Nanobody Variants Against a Nucleoside Phosphorylase Domain-Containing Protein

The target was a nucleoside phosphorylase domain-containing protein from an unclassified member of Candidatus Margulisiibacteriota, and the binder was a nanobody.

Target sequence: MPKKILIAAALKIEIAPFCKHLNAKLVSSNKNLTVYQSTLENICVTIANFGVGNAFNKNLKQFDMQSIDAAFLIGMAGGLKTQQKIGDIAFPENIISVTTKNLSEVKHPSENFLYKLKTIRPAGNILCTNKIINNAEKKALAPDVDFVDMESYHFCNNCVTRDIPFLVIKALSDNLTTQFPKLEFLIGNPFKKDFWKSFFYFLKNPRELFWLWKMYKNMDKAVNANYKSVLAVIQELFAK
Starting binder: EVQLVESGGGLVQAGGSLRLSCVASGIELSEWGTAWYRQPPGNERDWVATIFLGRPSYADSVKGRFTVSRDNAKNTLYLQMNSLEPEDTATYYCWDFENDIWGQGTLVTVSS

Folding the sequences together gives this model.
């Protein structure tokens, strides 16, 4: 029987390299959940974005994972240390939530994959948060935390509950020194809502346009690095 | 009603010691992600020490001189500051990551 895997992310941009390079076929789409199907050699690949925040958790819980042999959480993560670079791979050994009270609640990559892996090895701690962590907060967490994201713990907990083997492999889209444009402007998609309002905003705030371009460039670098690393791991674990 | 209240600041001579307290009300201090920061005059707030899942961590500038601790029975975070130097002069703040709240700060002045 061919192997069946799930590649899961929060955002469409995070799955885009997989959909493009594997010539994935759209299966279904709604506002918060888009599902593609493809084949990689002898591997059946389901690729989906689940949305953000509560939408991610709800859609993942309802997603049919029967007959999935392994699930991969992919996408972007934030780095907490100055020596980390955009595009560095985040493959955490320990997955921690802001609600974690003791060591028994910490999640780990599925052990049954680790014996075969030579491409990359899990290392470090990811902290799954319910908010974006600013640079001042990163300093306080950096001694104990290497990466931050908003999906990893929930994904892992869902997989454990369903007895699905899993890995979390992300790439850094920011580090301790990264500057961001204002979030409210980004969320609103200024080019879709009002071209002239967006145009005059950036004329008055040229540093915001620079940071927007930089953020996009960093995200692009991260999702492509993530694709290459995840593809290599999938081929190492499941090819042949 | 959730708040953090720092105390224990004051004037101290170089080489002296102070113990700062941060009392939480309306919440229990998290087992992880509680920290001390300081803001020197005219400078940005900078990290000093954290307790994460019971493990203390320190900025290089205070390592060996400061000790962070927590008393869960009193719902209080402490910062023991020894061998104080004039560069330690700052307003000291506590922070709780889980609830994302800051105290109002306590001033420490170290004279030479």
């Amino acid at each position: 029987m061919p192997k069946k895997i799930l590649i899961a992310a929060a955002l469409k941009i995070e799955i885009a390299p997989f959909c493009k390079h594997l010539n994935a076929k759209l299966v279904s789409s709604n506002k918060n959940l888009t599902v593609y199907q493809s084949t990689l050699e002898n591997i059946c690949v389901t690729i989906a974005n689940f949305g953000v925040g509560n939408a991610f958790n709800k859609n993942l819980k309802q997603f049919d994972m029967q007959s999935i042999d392994a699930a991969f959480l992919i996408g972007m993560a934030g780095g907490l240390k100055t020596q980390q670079k955009i595009g560095d791979i985040a493959f955490p050994e320990n997955i921690i939530s802001v609600t974690t009270k003791n060591l028994s609640e910490v999640k780990h990559p599925s052990e049954n994959f680790l014996y075969k892996l030579k491409t990359i090895r899990p290392a470090g701690n990811i902290l799954c948060t319910n908010k974006i962590i600013n640079n001042a907060e990163k300093k306080a967490l950096a001694p104990d935390v290497d990466f931050v994201d908003m999906e990893s713990y929930h994904f892992c907990n869902n997989c454990v509950t369903r007895d699905i083997p899993f890995l979390v492999i992300k790439a850094l889209s920011d580090n301790l020194t990264t500057q961001f444009p204002k979030l409210e402007f980004l969320i609103g998609n200024p080019f879709k809502k009002d071209f002239w309002k967006s145009f005059f905003y950036f004329l008055k705030n040229p540093r915001e346009l620079f940071w927007l371009w930089k953020m996009y460039k960093n995200m692009d670098k991260a999702v492509n690095a993530n694709y290459k690393s995840v593809l290599a791991v999938i081929q190492e674990l499941f090819a042949k | 009603e959730v708040q953090l209240v720092e105390s224990g600041g004051g004037l101290v001579q170089a080489g002296g010691s102070l113990r700062l307290s941060c009392v939480a009300s309306g919440i229990e201090l998290s087992e992880w992600g509680t920290a001390w920061y300081r803001q020197p005059p005219g400078n940005e707030r900078d990290w000093v020490a954290t307790i994460f899942l019971g493990r203390p961590s320190y900025a290089d500038s205070v390592k060996g001189r400061f000790t962070v601790s927590r008393d869960n029975a009193k719902n209080t975070l402490y910062l023991q500051m020894n061998s104080l130097e004039p560069e330690d002069t700052a307003t000291y703040y506590c922070w709780d990551f889980e609830n994302d709240i800051w105290g109002q700060g306590t001033l420490v002045t170290v004279s030479s």

Every structure and every binding outcome described here was computed by a model; none was measured at the bench.

1. We began in CDR2 of the binder, with the replacement F52L. In modelling of the complex with the target, the F52L variant bound less favorably than the incumbent, which at this point was the starting design. Binder F52 had packed its aromatic ring on target residues L141, D144 and V145. With leucine there, the model could not place the contacts with confidence. Leucine is still greasy but has no flat ring, so lost aromatic surface is a plausible reason for the predicted drop. F52 stayed.

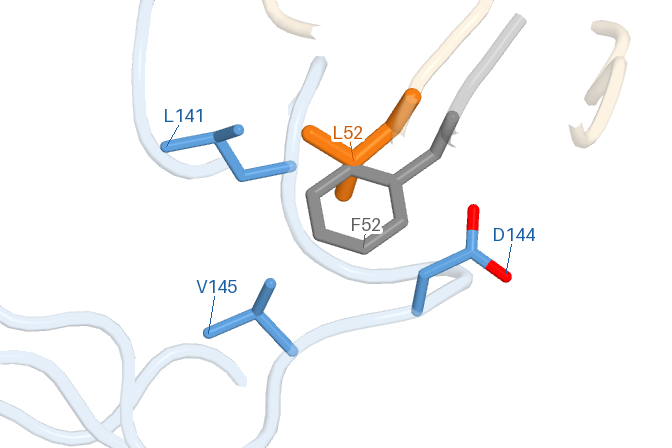
Close-up of F52L, with the old binder side chain in gray, the new one in orange, and target residues L141, D144 and V145 in blue. In every panel, a dashed line is a polar contact in that particular model; the discussion ignores those that don't recur across predictions.

2. One position along in CDR2 came L53R. This binder was predicted to bind more strongly than the incumbent. Binder L53 had made only slight contact with target T100. The arginine packed on target L103 and formed a salt bridge with target E105. Some contacts went the other way: binder T50 and W95 no longer packed on target A140, and F97 no longer packed on K131. The likely gain was charge pairing, a positive side chain meeting a negative one where leucine had offered little. R53 was carried forward.

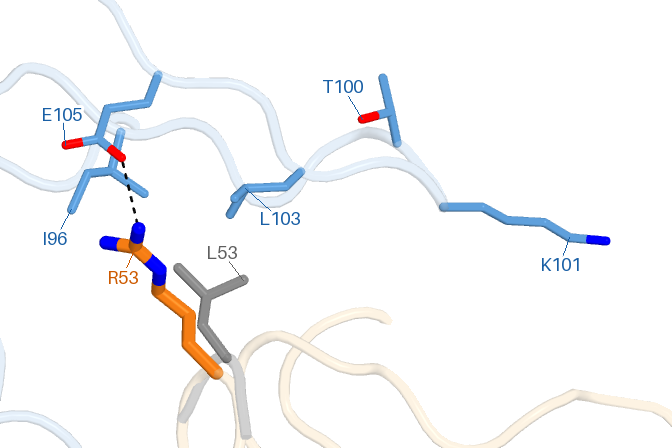
Close-up of L53R, with target residues I96, T100, K101, L103 and E105.

3. Next was a pair, F52Y/D100S, joining CDR2 to CDR3. Predicted affinity versus the incumbent: much lower. Before the change, binder F52 packed on target L141, D144 and V145, while binder D100 packed on target K131, formed a salt bridge with it, and sat close to the like-charged E137. Afterwards neither new side chain had a confidently modelled set of contacts. Tyrosine adds a polar hydroxyl to the ring, but with two replacements made together, this variant could not say which one did the damage. Both were dropped.

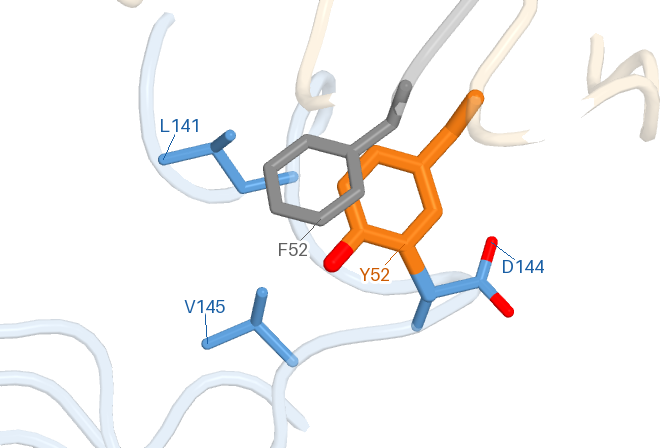
Close-up of F52Y, with target residues L141, D144 and V145.

4. D100S was then made alone. The predicted effect on binding was favorable. Serine kept the packing on target K131 but gave up the salt bridge, which on its face looks like a loss. The aspartate, however, had also sat near target E137, another negative charge, and relief from that repulsion may have outweighed the lost pairing. The result also reflects on the previous variant: since S100 was acceptable by itself, the trouble there probably came from Y52, or from the two together. S100 joined the incumbent.

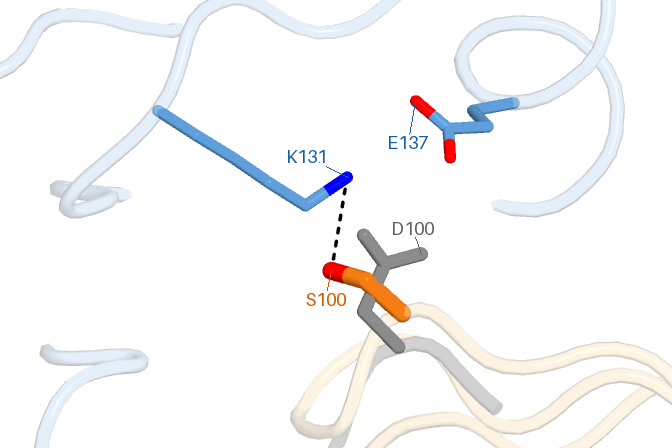
Close-up of D100S, with target residues K131 and E137.

5. Two conservative replacements followed, E31D in CDR1 and N99Q in CDR3. When E31D/N99Q was introduced, the modelled complex was about as tight as before. E31 and N99 had no steady contact with the target, and neither did D31 or Q99. Each replacement kept the chemical character of the side chain and changed its length by one carbon, so a flat prediction fits. The incumbent was left unchanged.

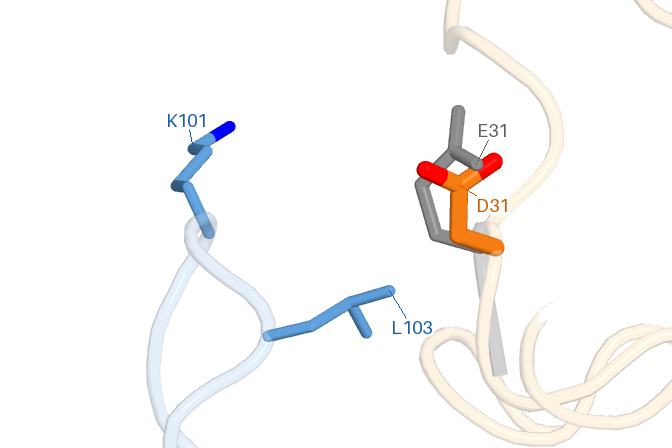
Close-up of E31D, with target residues K101 and L103.

6. Back in CDR2, we looked at T50F. In the modelled complex, the T50F variant bound far less favorably than the incumbent. Binder T50 had used its side chain to hydrogen-bond to the backbone of target A140. Phenylalanine has no polar group in its side chain, so it cannot make that bond, and it is much bulkier. The model found no confident placement for it. Lost polarity, added size, or both could account for the large predicted penalty. T50 was kept.

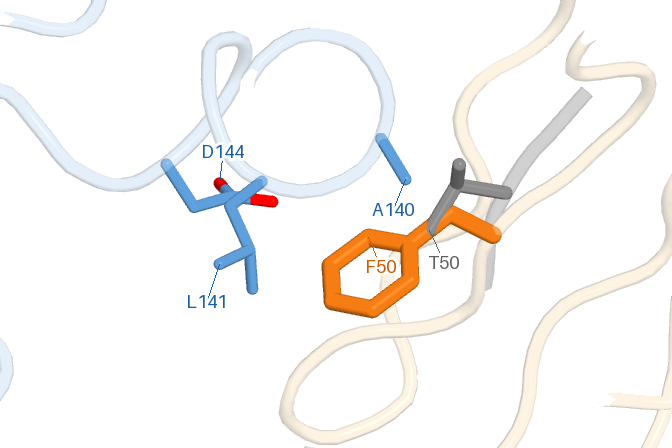
Close-up of T50F, with target residues A140, L141 and D144.

7. The same position was revisited with a smaller greasy side chain, alongside a CDR1 change: E28W/T50L. This binder was predicted to bind much more weakly than the incumbent. W28 made only slight contact with target K101, as E28 had. L50 packed on target L141, but the hydrogen bond to the A140 backbone was gone, and the whole binder shifted. Binder Y37 lost its contacts with target A136 and bonded instead to K131 and E137, W32 picked up packing on I96, and D46 lost its salt bridge with K139. Leucine, like phenylalanine, cannot replace threonine's hydrogen bond, though the pairing with W28 leaves the blame unproven. Neither replacement was kept.

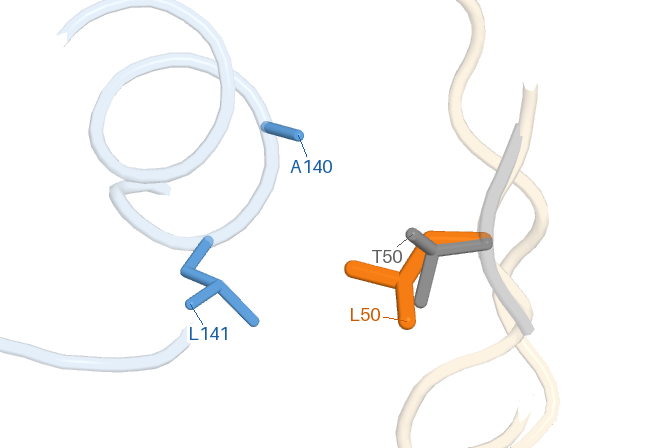
Close-up of T50L, the old binder laid onto the new pose, with target residues A140 and L141.

8. R53F/E98D tested the new arginine together with a CDR3 acid. Predicted affinity versus the incumbent: lower. Binder R53 had packed on target L103 and paired with E105. F53 packed more broadly, on target I96, T100, N102 and L103, but had no charge to offer E105. E98 had packed on target T100 and K101, whereas the shorter D98 only grazed V98. Nearby, E31 gained packing on K101 and W32 gained contacts with V98 and L127, while W32 lost L103 and F52 lost L141. The missing charge pair is one plausible cost, but the two replacements were not separated. R53 and E98 remained.

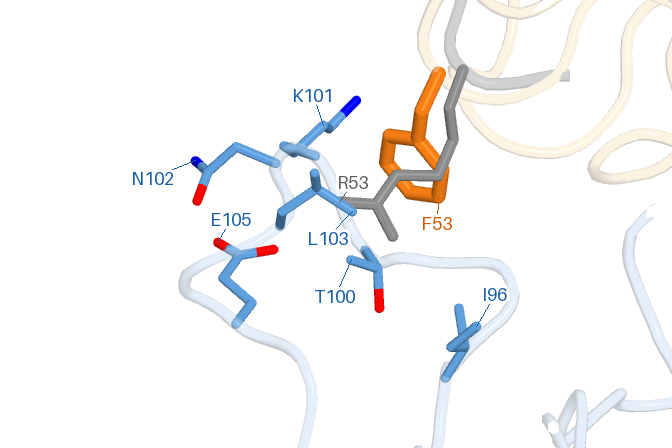
Close-up of R53F, with target residues I96, T100, K101, N102, L103 and E105.

9. T50F/F52L combined two replacements already seen singly. The predicted effect on binding was strongly unfavorable. T50 again lost its hydrogen bond to the A140 backbone, F52 lost its packing on target L141, D144 and V145, and neither new side chain was placed with confidence. Moving the bulky ring from position 52 to position 50 did not rescue the interface, which suggests the two sites are not interchangeable. The incumbent stood.

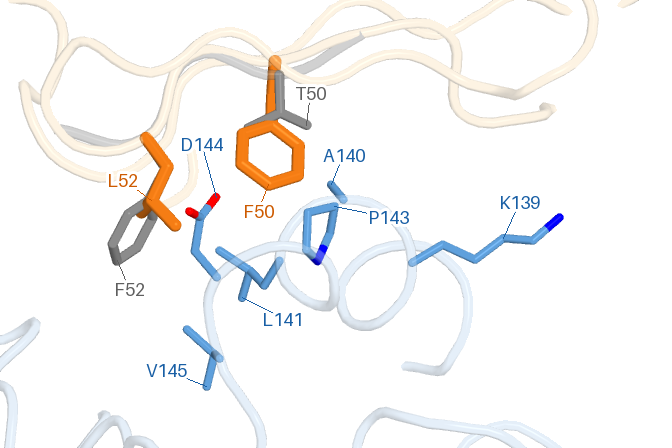
Close-up of T50F/F52L, the variant laid onto the earlier design's pose, with target residues K139, A140, L141, P143, D144 and V145.

10. W32F/F52I changed a CDR1 aromatic and the CDR2 ring at once. When both were introduced, the modelled complex was tighter. Binder W32 had packed on target V98 and L103; F32 packed on I96, V98, L103, L127, L141 and V145. I52 kept only the contact with D144. Binder W95 gained packing on A140 and L141, and F97 on K131. The smaller ring at 32 may have settled better among these mostly greasy target residues. Whether I52 helped or was merely tolerated cannot be told, and the contacts do not explain why isoleucine passed here when leucine had failed in an earlier background. Both replacements were carried forward.

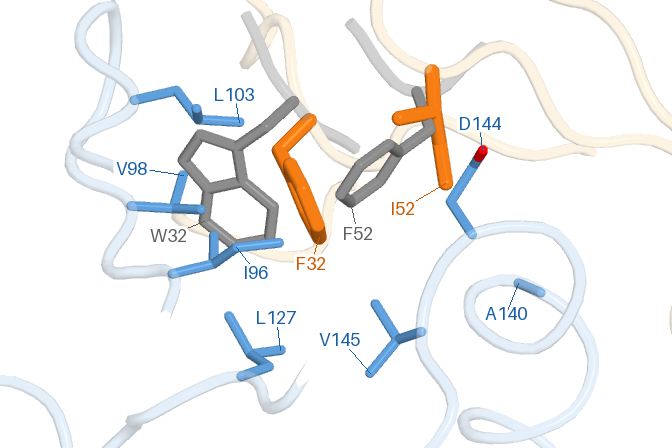
Close-up of W32F/F52I, with target residues I96, V98, L103, L127, A140, D144 and V145.

11. The same two positions then took F32R/I52P. In the modelled complex, this variant bound far less favorably than the incumbent. F32 had the broad greasy contacts just described, and I52 packed on target D144. Neither R32 nor P52 could be placed with confidence. Putting a positive charge among hydrophobic target residues is a likely problem, though P52 may share the blame. F32 and I52 stayed.

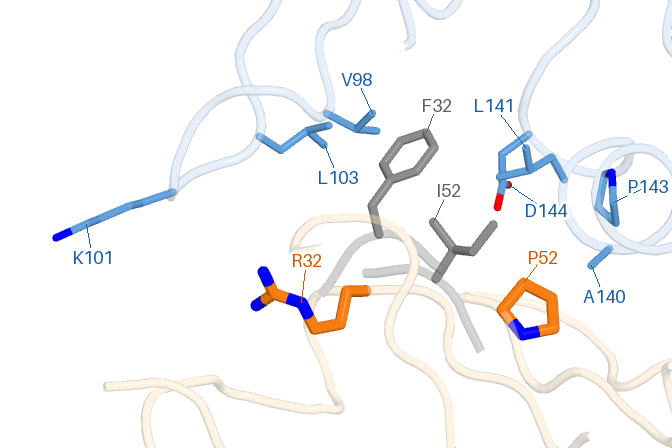
Close-up of F32R/I52P, with target residues V98, K101, L103, A140, L141, P143 and D144.

12. E28A/E31D returned to the acids of CDR1. This binder was predicted to bind about as strongly as the incumbent. E28 had packed on target K101 and formed a salt bridge with it; A28 had no steady contact. Position 31 touched nothing steadily before or after. Binder R53 gained a salt bridge with target D144, which may have offset the one lost at K101. Neither replacement was adopted.

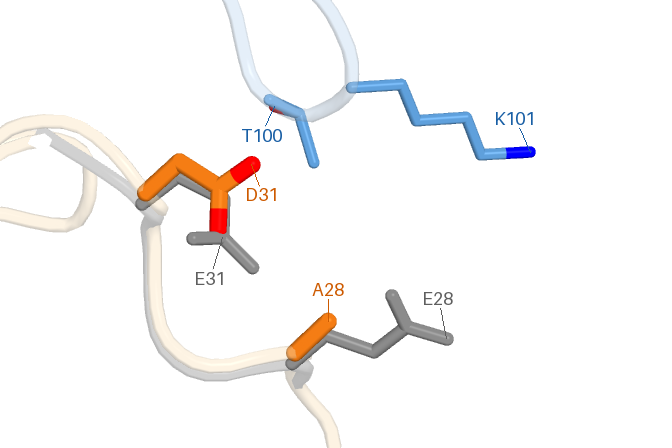
Close-up of E28A/E31D, with target residues T100 and K101.

13. R53T/F97P struck both CDR2 and CDR3. Predicted affinity versus the incumbent: far lower. R53 had packed on target L103 and paired with E105; F97 had packed on L127, K131, I133 and L141. Neither T53 nor P97 had a confident placement. Threonine carries no charge and proline no aromatic ring, so both sites lost their main chemistry, and the shares cannot be divided. Both original residues remained.

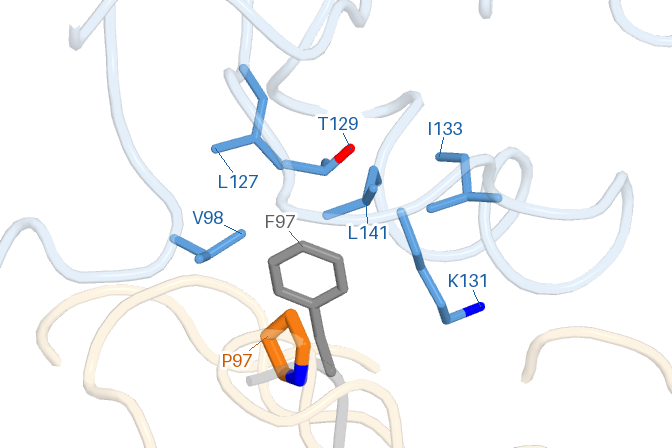
Close-up of F97P, with target residues V98, L127, T129, K131, I133 and L141.

14. G33A/T34V made two small changes in CDR1. The predicted effect on binding was favorable. G33 and T34 had no steady target contact; A33 only brushed target L141, and V34 touched nothing. The differences lay elsewhere. R53 gained a salt bridge with target D144 as R55 lost its own, F97 gained packing on V98, S100 gained a hydrogen bond to K131, and F32 let go of L141 and V145. Any benefit was therefore probably indirect, and the contacts do not show how it arose. A33 and V34 were carried forward.

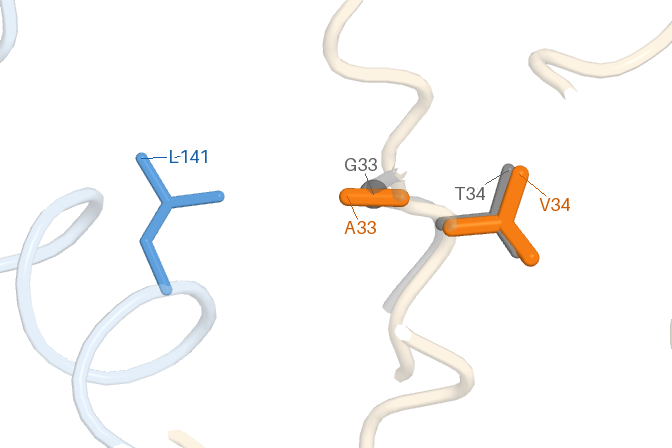
Close-up of G33A/T34V, with target residue L141.

15. F32I tested the CDR1 ring by itself. When it was introduced, the modelled complex became much weaker. F32 had packed on target I96, V98, L103 and L127; I32 made only slight contact with S97, V98, L103 and L127. Binder R53 lost its salt bridge with E105, and E98 lost both its packing on V98 and its backbone hydrogen bond to K131. Y37 gained a bond to the A140 backbone, evidently too little to compensate. Isoleucine is hydrophobic but not aromatic, so the ring itself appears to matter. F32 stayed.

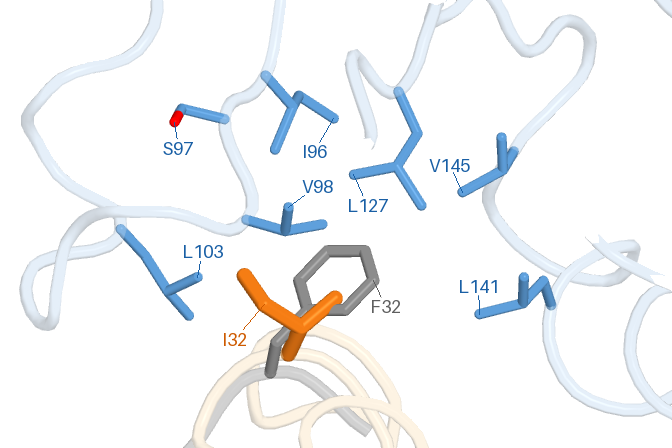
Close-up of F32I, with target residues I96, S97, V98, L103, L127, L141 and V145.

The best design was therefore the incumbent from the fourteenth variant, carrying W32F, G33A, T34V, F52I, L53R and D100S. It was predicted to bind far better than the starting design.

Final binder: EVQLVESGGGLVQAGGSLRLSCVASGIELSEFAVAWYRQPPGNERDWVATIIRGRPSYADSVKGRFTVSRDNAKNTLYLQMNSLEPEDTATYYCWDFENSIWGQGTLVTVSS

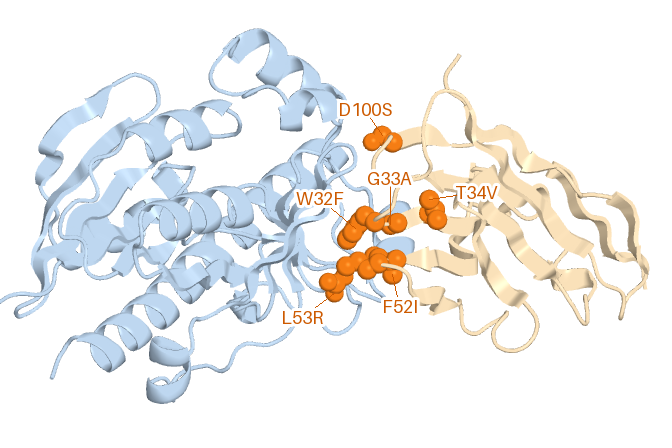
The whole final complex, with the target in pale blue, the binder in pale orange, and the side chains that differ from the start as orange spheres.

What, then, does this target want from a binder? The predictions favor phenylalanine at position 32, against the greasy patch of I96, V98, L103 and L127; isoleucine alone was far worse there, and arginine failed in a pair. They favor threonine at 50, bonded to the A140 backbone, and warn against large greasy replacements. Arginine suits 53, facing E105 and D144, although its losses were seen only in pairs after it was introduced.

Position 52 wants a hydrophobic side chain, but it is choosy: phenylalanine and isoleucine both served, the latter tested only with partners, while leucine, tyrosine and proline all appeared in weaker variants. In CDR3, F97 covers V98, L127, K131, I133 and L141, and proline there is best avoided, though it too was tested in a pair. Serine at 100 is favored over an acid facing E137. Positions 28, 31 and 99 look forgiving of the modest changes tried. Y37, D46, W47, S57 and W95 also touch the target in the final model, but none was replaced, so their importance remains an open question.